Designing an antibody Fv against proteinase inhibitor I78

An antibody aimed at this site on proteinase inhibitor I78, from Agrococcus, faces a mixed surface. Hydrophobic side chains lie among acidic groups and exposed backbone, so the binder has to cover the greasy parts while offering partners to the polar groups it takes out of water. All structures and binding outcomes here come from computation, not measurement.

Target: MQIGSRWPVGGDAPASLPPVVREAIAAEERTLVDLGADTTGWGWTLTYLEGSPVVECDDGTRITLADDGVLVERD

Starting Fv: VH: QVQLVQSGAEVKKPGASVKVSCKASGYTSTNHWNHWVRQAPGQGLEWMGYIHHRLDYIKYAQNFQDRVTMTRDTSISTAYMELSRLRSDDTAVYYCAREEVGDPDDELKVYWGQGTTVTVSS VL: DIVMSQSPSSLSASVGDRVTITCKSSQSLLFDDFDINFLAWYQQKPGKSPKLLIYWASKRASGVPDRFSGSGSGTDFTLTISSLQPEDFATYYCQQDYFYWTFGQGTKLEIK

Folding the sequences together gives this model.
């Protein structure tokens, strides 16, 4: 079984995520607010690939673990 | 209730390819894995690989890696498995299965298609 | 790949018997972050799709009778049928769900 979660943009990210990932989610949400994006109905989706968390926003932004923090990709 | 409906039975010659479809009805979730599993006559279940419905992530079982291609069309809730360079020992029932990504506190949900018989004979 | 080994390959039993089937994985199926063993048991009858019985080693799927139970952790797992019924004649597969799938070779259960 694959474990994960889905929650709305602006909601609480799962506490089980590494702190660097939770911080990256918060930073991305602050960027969306600063840009005036309409995030109505948007969510984050957590999936695990080979034991590592992958967090994706509905706009296609993807956050994954990297050697010294996170990797944030757009597209 | 989610239902997975697979395309109909296929008869192929050695060297050809087969593409099996798996369409979900009643389905609204986007966070799930589409698995493919085959079963040769009188044999056990053999996992072929999976593709994620949203993410660009695919994993193939090593025995199929050079011959299998898995794709999906999210607009029609359909997953596909194509097996190339068919041989007689590829004769099997091919199943699709959907495994929903769920919170640890939620129930596991796995749905199975009805199976597609592929017969490879000269 | 994670290899799943089942024992026995087949067995015969009478209605009312207690039956156990064992499964070993080549590596631990315990995901420590959630304390979950990613091990499932399936039942398959001839001509039918597999039916999920047990997930996360010990959780009974919806609609599965109480006589089916799963136990074990790490690499060693057991499916138990506490009082065998005629409809339990089937093949049983263990399956690892540790971020992908592999199946055991199956155990064919025949009713005497």
């Amino acid at each position: 079984m694959q474990i994960g979660s889905r929650w709305p943009v602006g909601g609480d990210a799962p506490a089980s995520l590494p702190p660097v990932v939770r911080e990256a989610i918060a930073a991305e949400e602050r960027t969306l607010v600063d840009l005036g994006a309409d995030t109505t109905g948007w969510g984050w989706t957590l999936t695990y690939l080979e034991g590592s968390p992958v967090v994706e926003c509905d706009d296609g932004t993807r956050i994954t673990l990297a050697d010294d923090g996170v990797l944030v990709e757009r597209d | 209730q989610v239902q997975l409906v697979q395309s109909g039975a296929e008869v192929k010659k050695p060297g050809a390819s087969v593409k099996v479809s798996c369409k979900a009805s009643g389905y609204t979730s986007t966070n799930h894995w589409n698995h493919w599993v085959r079963q040769a006559p009188g044999q056990g279940l053999e996992w072929m690989g999976y593709i994620h419905h949203r993410l660009d992530y695919i994993k193939y079982a090593q025995n199929f890696q050079d011959r299998v291609t898995m794709t999906r069309d999210t607009s029609i809730s359909t997953a596909y498995m194509e097996l190339s360079r068919l041989r007689s020992d590829d004769t099997a029932v091919y199943y699709c299965a959907r495994e929903e990504v769920g919170d640890p506190d939620d129930e596991l949900k796995v749905y199975w298609g009805q199976g597609t018989t592929v017969t490879v004979s000269s | 790949d994670i290899v799943m080994s089942q024992s026995p390959s087949s067995l015969s039993a009478s209605v009312g018997d207690r039956v156990t089937i064992t499964c070993k994985s080549s590596q631990s199926l315990l995901f420590d972050d959630f304390d979950i063993n990613f091990l499932a048991w399936y039942q398959q009858k001839p001509g039918k799709s597999p039916k999920l019985l047990i997930y996360w080693a010990s959780k009974r799927a919806s609609g599965v009778p109480d006589r089916f139970s799963g136990s074990g952790s790490g690499t060693d797992f057991t499916l138990t049928i506490s009082s065998l019924q005629p409809e339990d004649f089937a093949t049983y597969y263990c399956q690892q769900d540790y971020f992908y799938w592999t199946f055991g070779q199956g155990t064919k259960l025949e009713i005497k």

Numbering runs sequentially along each chain, not by an antibody scheme. Binder residues are marked heavy or light. Each mutant is compared with its parent, the best design so far.

Heavy Trp33, in CDR-H1, rests against target Leu49. Is it true that heavy Trp33Gln would leave binding unaffected?

Prediction: No, binding would drop, and the parent stays. The mutant cannot be placed on the target with confidence, so its contacts are unknown. A polar glutamine is probably a poor substitute for a ring beside leucine.

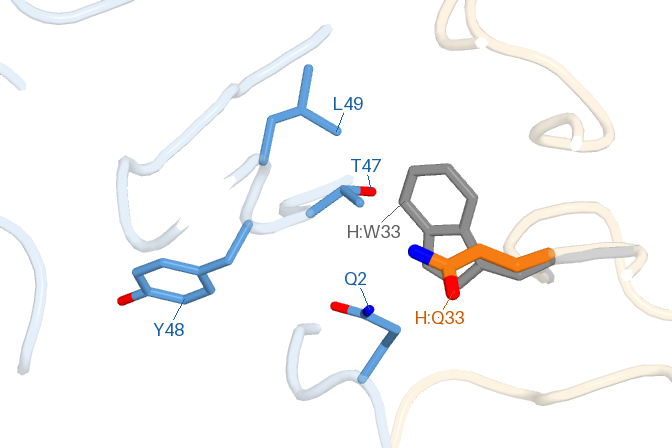
Heavy Trp33Gln is laid onto the parent's pose near target Gln2, Thr47, Tyr48 and Leu49, with the old side chain gray, the new one orange and target residues blue. Dashes in these pictures mark polar contacts in a single prediction; the text goes by what most predictions agree on, which may be fewer bonds.

Heavy Gly102, in CDR-H3, forms backbone-to-backbone hydrogen bonds with target Gln2 and Gly4. Does heavy Gly102Val leave binding unchanged?

Prediction: No, binding goes up, and this mutant becomes the parent. Both backbone bonds persist. Heavy Trp33 gains a hydrogen bond to target Gln2, and light Tyr98 a backbone bond to target Met1, although light Phe31 and Phe99 leave target Tyr48. Valine is less flexible than glycine and may hold the loop in a shape that suits backbone pairing.

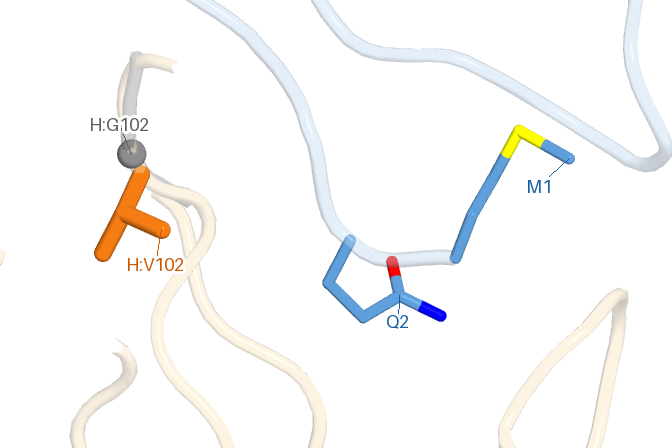
Heavy Gly102Val is shown with target Met1 and Gln2.

Light Phe34, in CDR-L1, touches target Ile3 and Tyr48, while light Phe99, in CDR-L3, lies against target Met1, Glu50 and Gly51. Does light Phe34Tyr + light Phe99Leu strengthen binding?

Prediction: No, binding stays about the same, and the parent is kept. The tyrosine adds hydrogen bonds to target Ser16 and Tyr48, while the leucine retains only target Glu50. Gains and losses may cancel, or the new bonds may merely replace bonds to water.

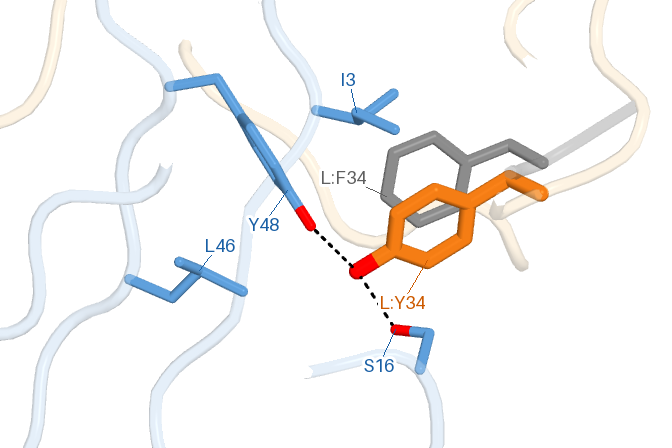
Light Phe34Tyr is shown with target Ile3, Ser16, Leu46 and Tyr48.

Does light Phe99Gly, which removes the ring beside target Met1, Glu50 and Gly51, make this Fv a weaker binder?

Prediction: Yes, weaker, so the edit is dropped. Glycine only grazes the target, and heavy Arg54 loses its salt bridge to target Glu56. Since leucine was tolerated in the previous pair, light position 99 seems to need some bulk, though not necessarily a ring.

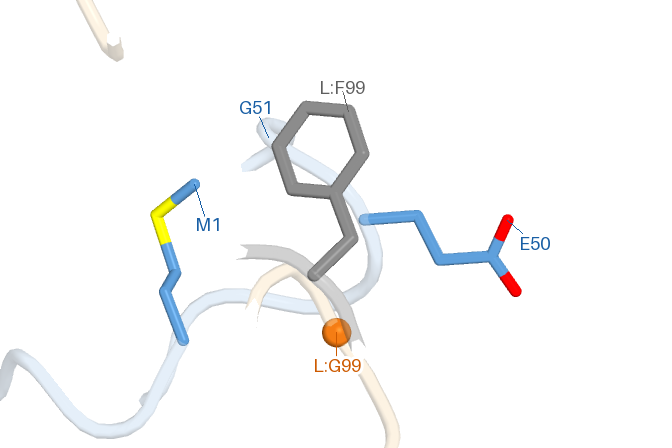
Light Phe99Gly is shown with target Met1, Glu50 and Gly51.

Heavy Leu55, in CDR-H2, sits on the target's strand residues Thr47, Leu49 and Val54, and light Phe31, in CDR-L1, touches target Met1. True or false: heavy Leu55His + light Phe31Leu makes the Fv a weaker binder.

Prediction: True, it becomes far weaker, and the parent stands. No reliable structure of the complex emerges. Histidine may be too polar for that largely hydrophobic patch, but losing the light-chain ring could also be responsible.

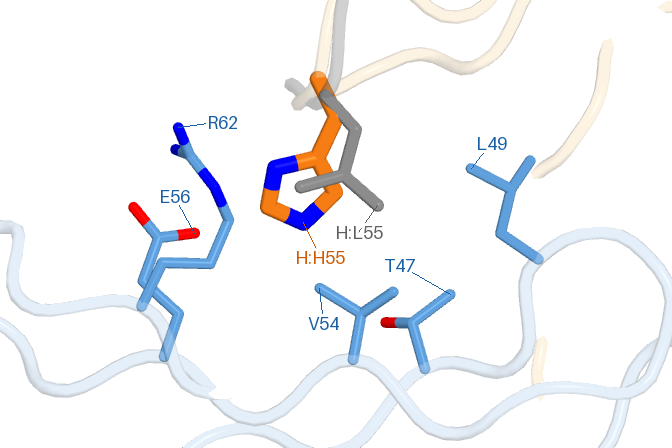
Heavy Leu55His is shown with target Thr47, Leu49, Val54 and Glu56.

In the parent, heavy Trp33 touches target Leu49 and hydrogen-bonds to target Gln2, and light Phe99 still meets target Met1, Glu50 and Gly51. Is it true that heavy Trp33Phe + light Phe99Leu would leave binding unaffected?

Prediction: No, binding would rise, and both edits pass into the new parent. Heavy Phe33 keeps target Leu49 but gives up Gln2, and light Leu99 keeps target Glu50. Elsewhere, heavy Leu108 reaches target Gln2 and light Phe31 reaches target Ile3. Smaller side chains that remain hydrophobic may let their neighbours settle closer, though neither edit can be credited alone.

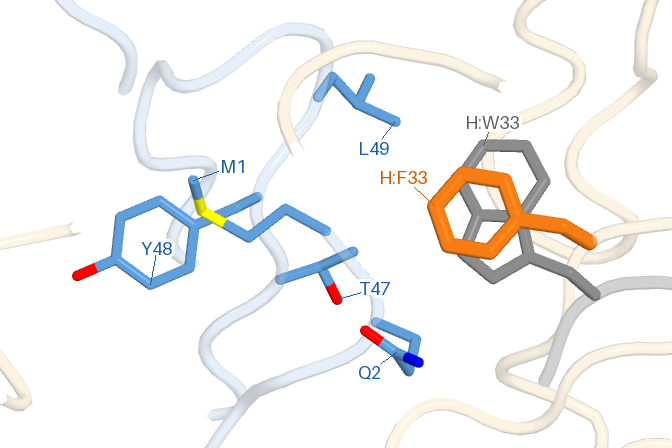
Heavy Trp33Phe is shown with target Met1, Gln2, Thr47, Tyr48 and Leu49.

Heavy Glu99, in CDR-H3, leans on target Gln2. Does heavy Glu99His leave binding unchanged?

Prediction: Yes, essentially unchanged, and the parent is retained. Histidine touches the same glutamine, which suggests that this contact does not depend on a negative charge.

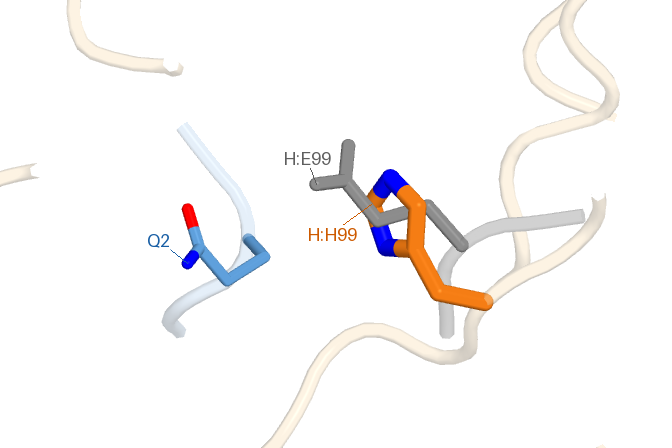
Heavy Glu99His is shown with target Gln2.

Heavy Lys59, in CDR-H2, forms a salt bridge with target Glu50. Does heavy Lys59Arg strengthen binding?

Prediction: No, binding stays about the same, so lysine remains. Arginine preserves the bridge, and heavy Tyr50 adds a hydrogen bond to the same glutamate. Either positive side chain appears to serve.

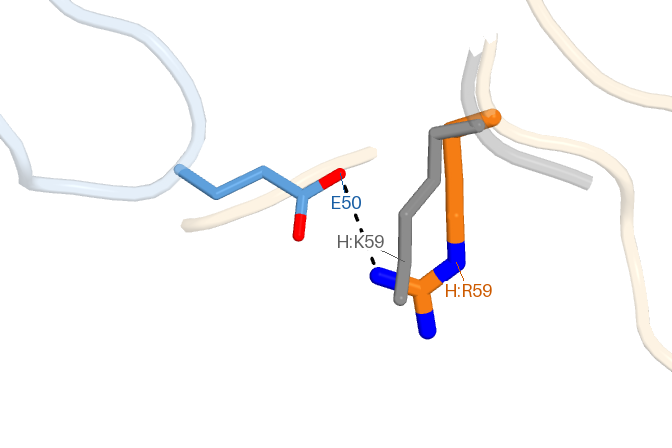
Heavy Lys59Arg is shown with target Glu50.

Heavy Arg54, in CDR-H2, pairs with the charge of target Glu56, and light Phe38, in CDR-L1, covers target Met1, Gln2 and Ile3. Does heavy Arg54Trp + light Phe38Tyr make this Fv a weaker binder?

Prediction: Yes, much weaker, and neither edit is kept. Tryptophan loses the salt bridge and makes only glancing contact, while tyrosine holds target Met1 and Ile3 but not Gln2. Heavy Leu55 also comes away from target Thr47, Leu49 and Val54. A dislodged CDR-H2 is a plausible cause, but the added hydroxyl may contribute.

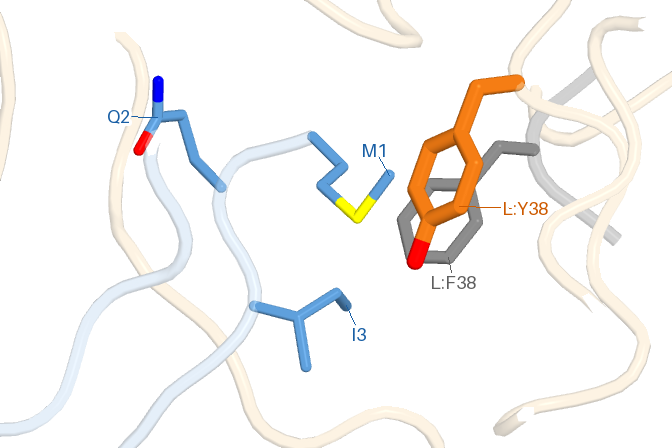
Light Phe38Tyr is shown with target Met1, Gln2 and Ile3.

Heavy Val101, in CDR-H3, touches target Ile3, and light Phe31 now spans target Met1, Ile3 and Tyr48. True or false: heavy Val101Tyr + light Phe31Val weakens binding.

Prediction: True, by a large margin, so the parent stays. The tyrosine lies against target Gly4, Ser5, Arg6 and Thr45, and the new valine reaches only target Met1. Both positions thus leave target Ile3, and contact with a more polar surface probably fails to repay the lost hydrophobic packing.

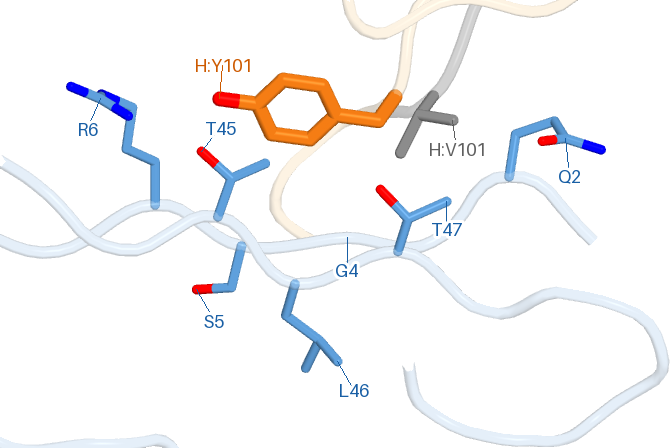
Heavy Val101Tyr is shown with target Gly4, Ser5, Arg6 and Thr45.

Heavy Asp105, in CDR-H3, has no lasting contact with the target. Is it true that heavy Asp105Thr would leave binding unaffected?

Prediction: Yes, essentially unaffected, and the edit is not carried forward. Threonine finds no steady partner either, which likely explains why removing the charge matters little.

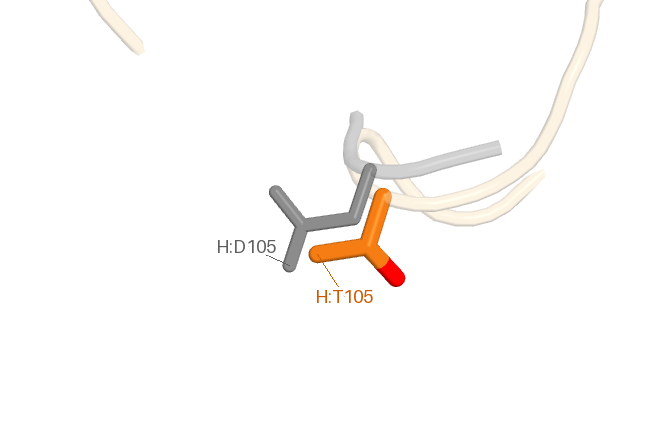
Heavy Asp105Thr is shown with no target residue close enough to draw.

Heavy Asp103, in the same loop, just brushes target Gly4 and Ser5. Does heavy Asp103Glu leave binding unchanged?

Prediction: Yes, about unchanged, and the parent is kept. The longer side chain hydrogen-bonds to target Ser5 and the backbone of target Arg6. The cost of ordering a flexible glutamate and stripping away its water may offset those bonds.

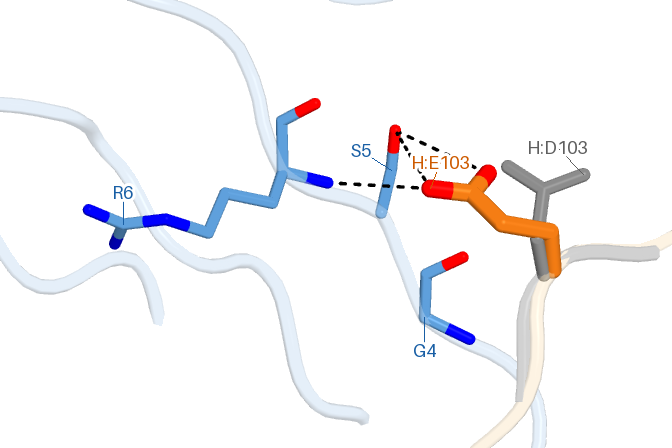
Heavy Asp103Glu is shown with target Gly4, Ser5 and Arg6.

Heavy Val102 pairs with the backbone of target Gln2 and Gly4, and light Tyr98, in CDR-L3, rests on target Met1. Does heavy Val102Gly + light Tyr98Leu strengthen binding?

Prediction: No, binding gets weaker, and the parent stands. Glycine keeps both backbone bonds, and leucine makes one with target Met1. However, light Phe31 loses target Ile3, and light Phe38 and Asp97 lose target Gln2. A more flexible CDR-H3 may loosen the fit around the target's N-terminus.

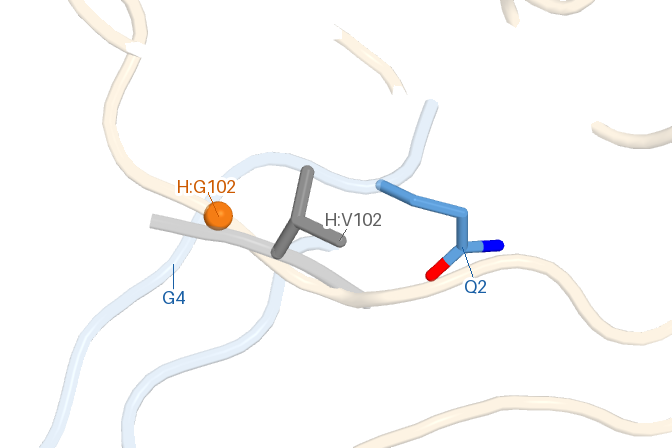
Heavy Val102Gly is shown with target Gln2 and Gly4.

Heavy His52, in CDR-H2, touches target Leu49, while heavy Val102 bonds to target Gln2 and Gly4. Does heavy His52Trp + heavy Val102Leu make this Fv a weaker binder?

Prediction: Yes, far weaker, and both edits are dropped. Leucine preserves the backbone bonds. Tryptophan spreads over target Thr47, Leu49 and Val54, the very residues that heavy Leu55 loses. The large ring may crowd out that neighbour, although harm from heavy Leu102 cannot be excluded.

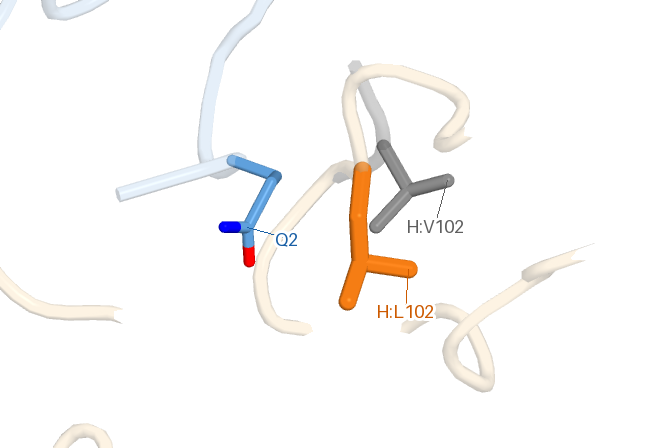
Heavy Val102Leu is shown with target Gln2.

Light Tyr98 lies against target Met1 in the parent. True or false: light Tyr98Leu alone makes the Fv a weaker binder.

Prediction: False; binding barely shifts, and the parent is retained. Leucine only skims target Met1 and Gly51, so the ring seems dispensable. This points to heavy Val102Gly as the main cause of the predicted drop when the two edits were combined.

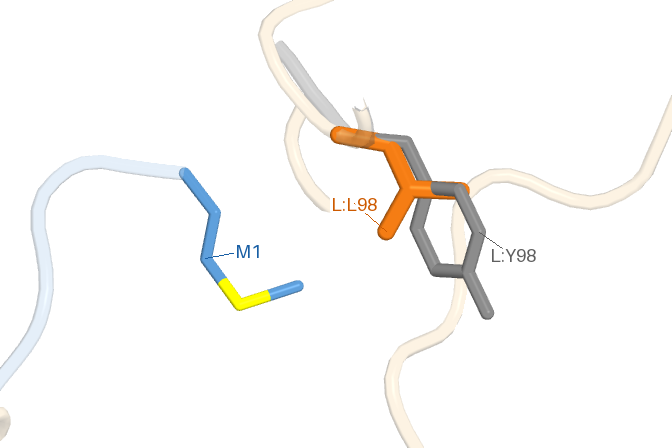
Light Tyr98Leu is shown with target Met1.

The best design overall carries heavy Trp33Phe + heavy Gly102Val + light Phe99Leu. It is predicted to bind far better than the starting Fv, with moderate confidence in the modelled interface.

Final Fv: VH: QVQLVQSGAEVKKPGASVKVSCKASGYTSTNHFNHWVRQAPGQGLEWMGYIHHRLDYIKYAQNFQDRVTMTRDTSISTAYMELSRLRSDDTAVYYCAREEVVDPDDELKVYWGQGTTVTVSS VL: DIVMSQSPSSLSASVGDRVTITCKSSQSLLFDDFDINFLAWYQQKPGKSPKLLIYWASKRASGVPDRFSGSGSGTDFTLTISSLQPEDFATYYCQQDYLYWTFGQGTKLEIK

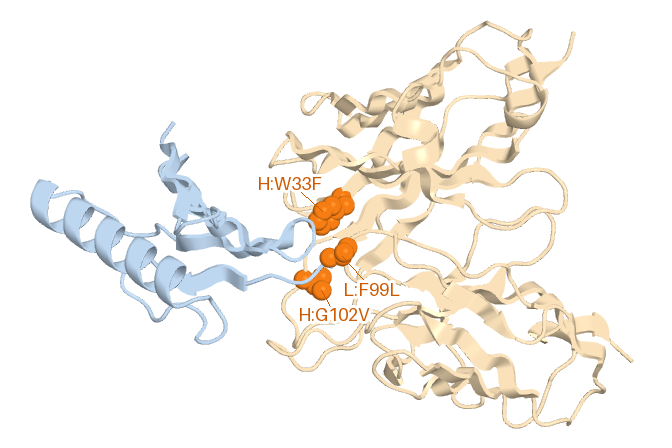
The whole final complex is shown with the target pale blue, the binder pale orange and the side chains that differ from the start as orange spheres.

The predictions favor a binder that holds two parts of this target together. At the target's N-terminus, they favor backbone pairing through heavy position 102, with valine preferred to glycine. Heavy Val101 and light Phe31, Phe34 and Phe38 supply hydrophobic cover around target Ile3, and light Asp97 hydrogen-bonds to target Met1 and Gln2. Around target Leu49, they favor an aromatic ring at heavy 33, with heavy Leu55 seated on the strands. Positive side chains at heavy 54 and 59 meet target Glu56 and Glu50, and light 99 does best with a hydrophobic side chain such as leucine.

The predictions argue against glutamine at heavy 33 and glycine at light 99. Less certainly, because those edits came in pairs, they also argue against shrinking light Phe31, enlarging heavy Val101, making heavy 55 polar or placing tryptophan at heavy 52 or 54. Extra hydrogen bonds to the target's serines bring no clear predicted gain.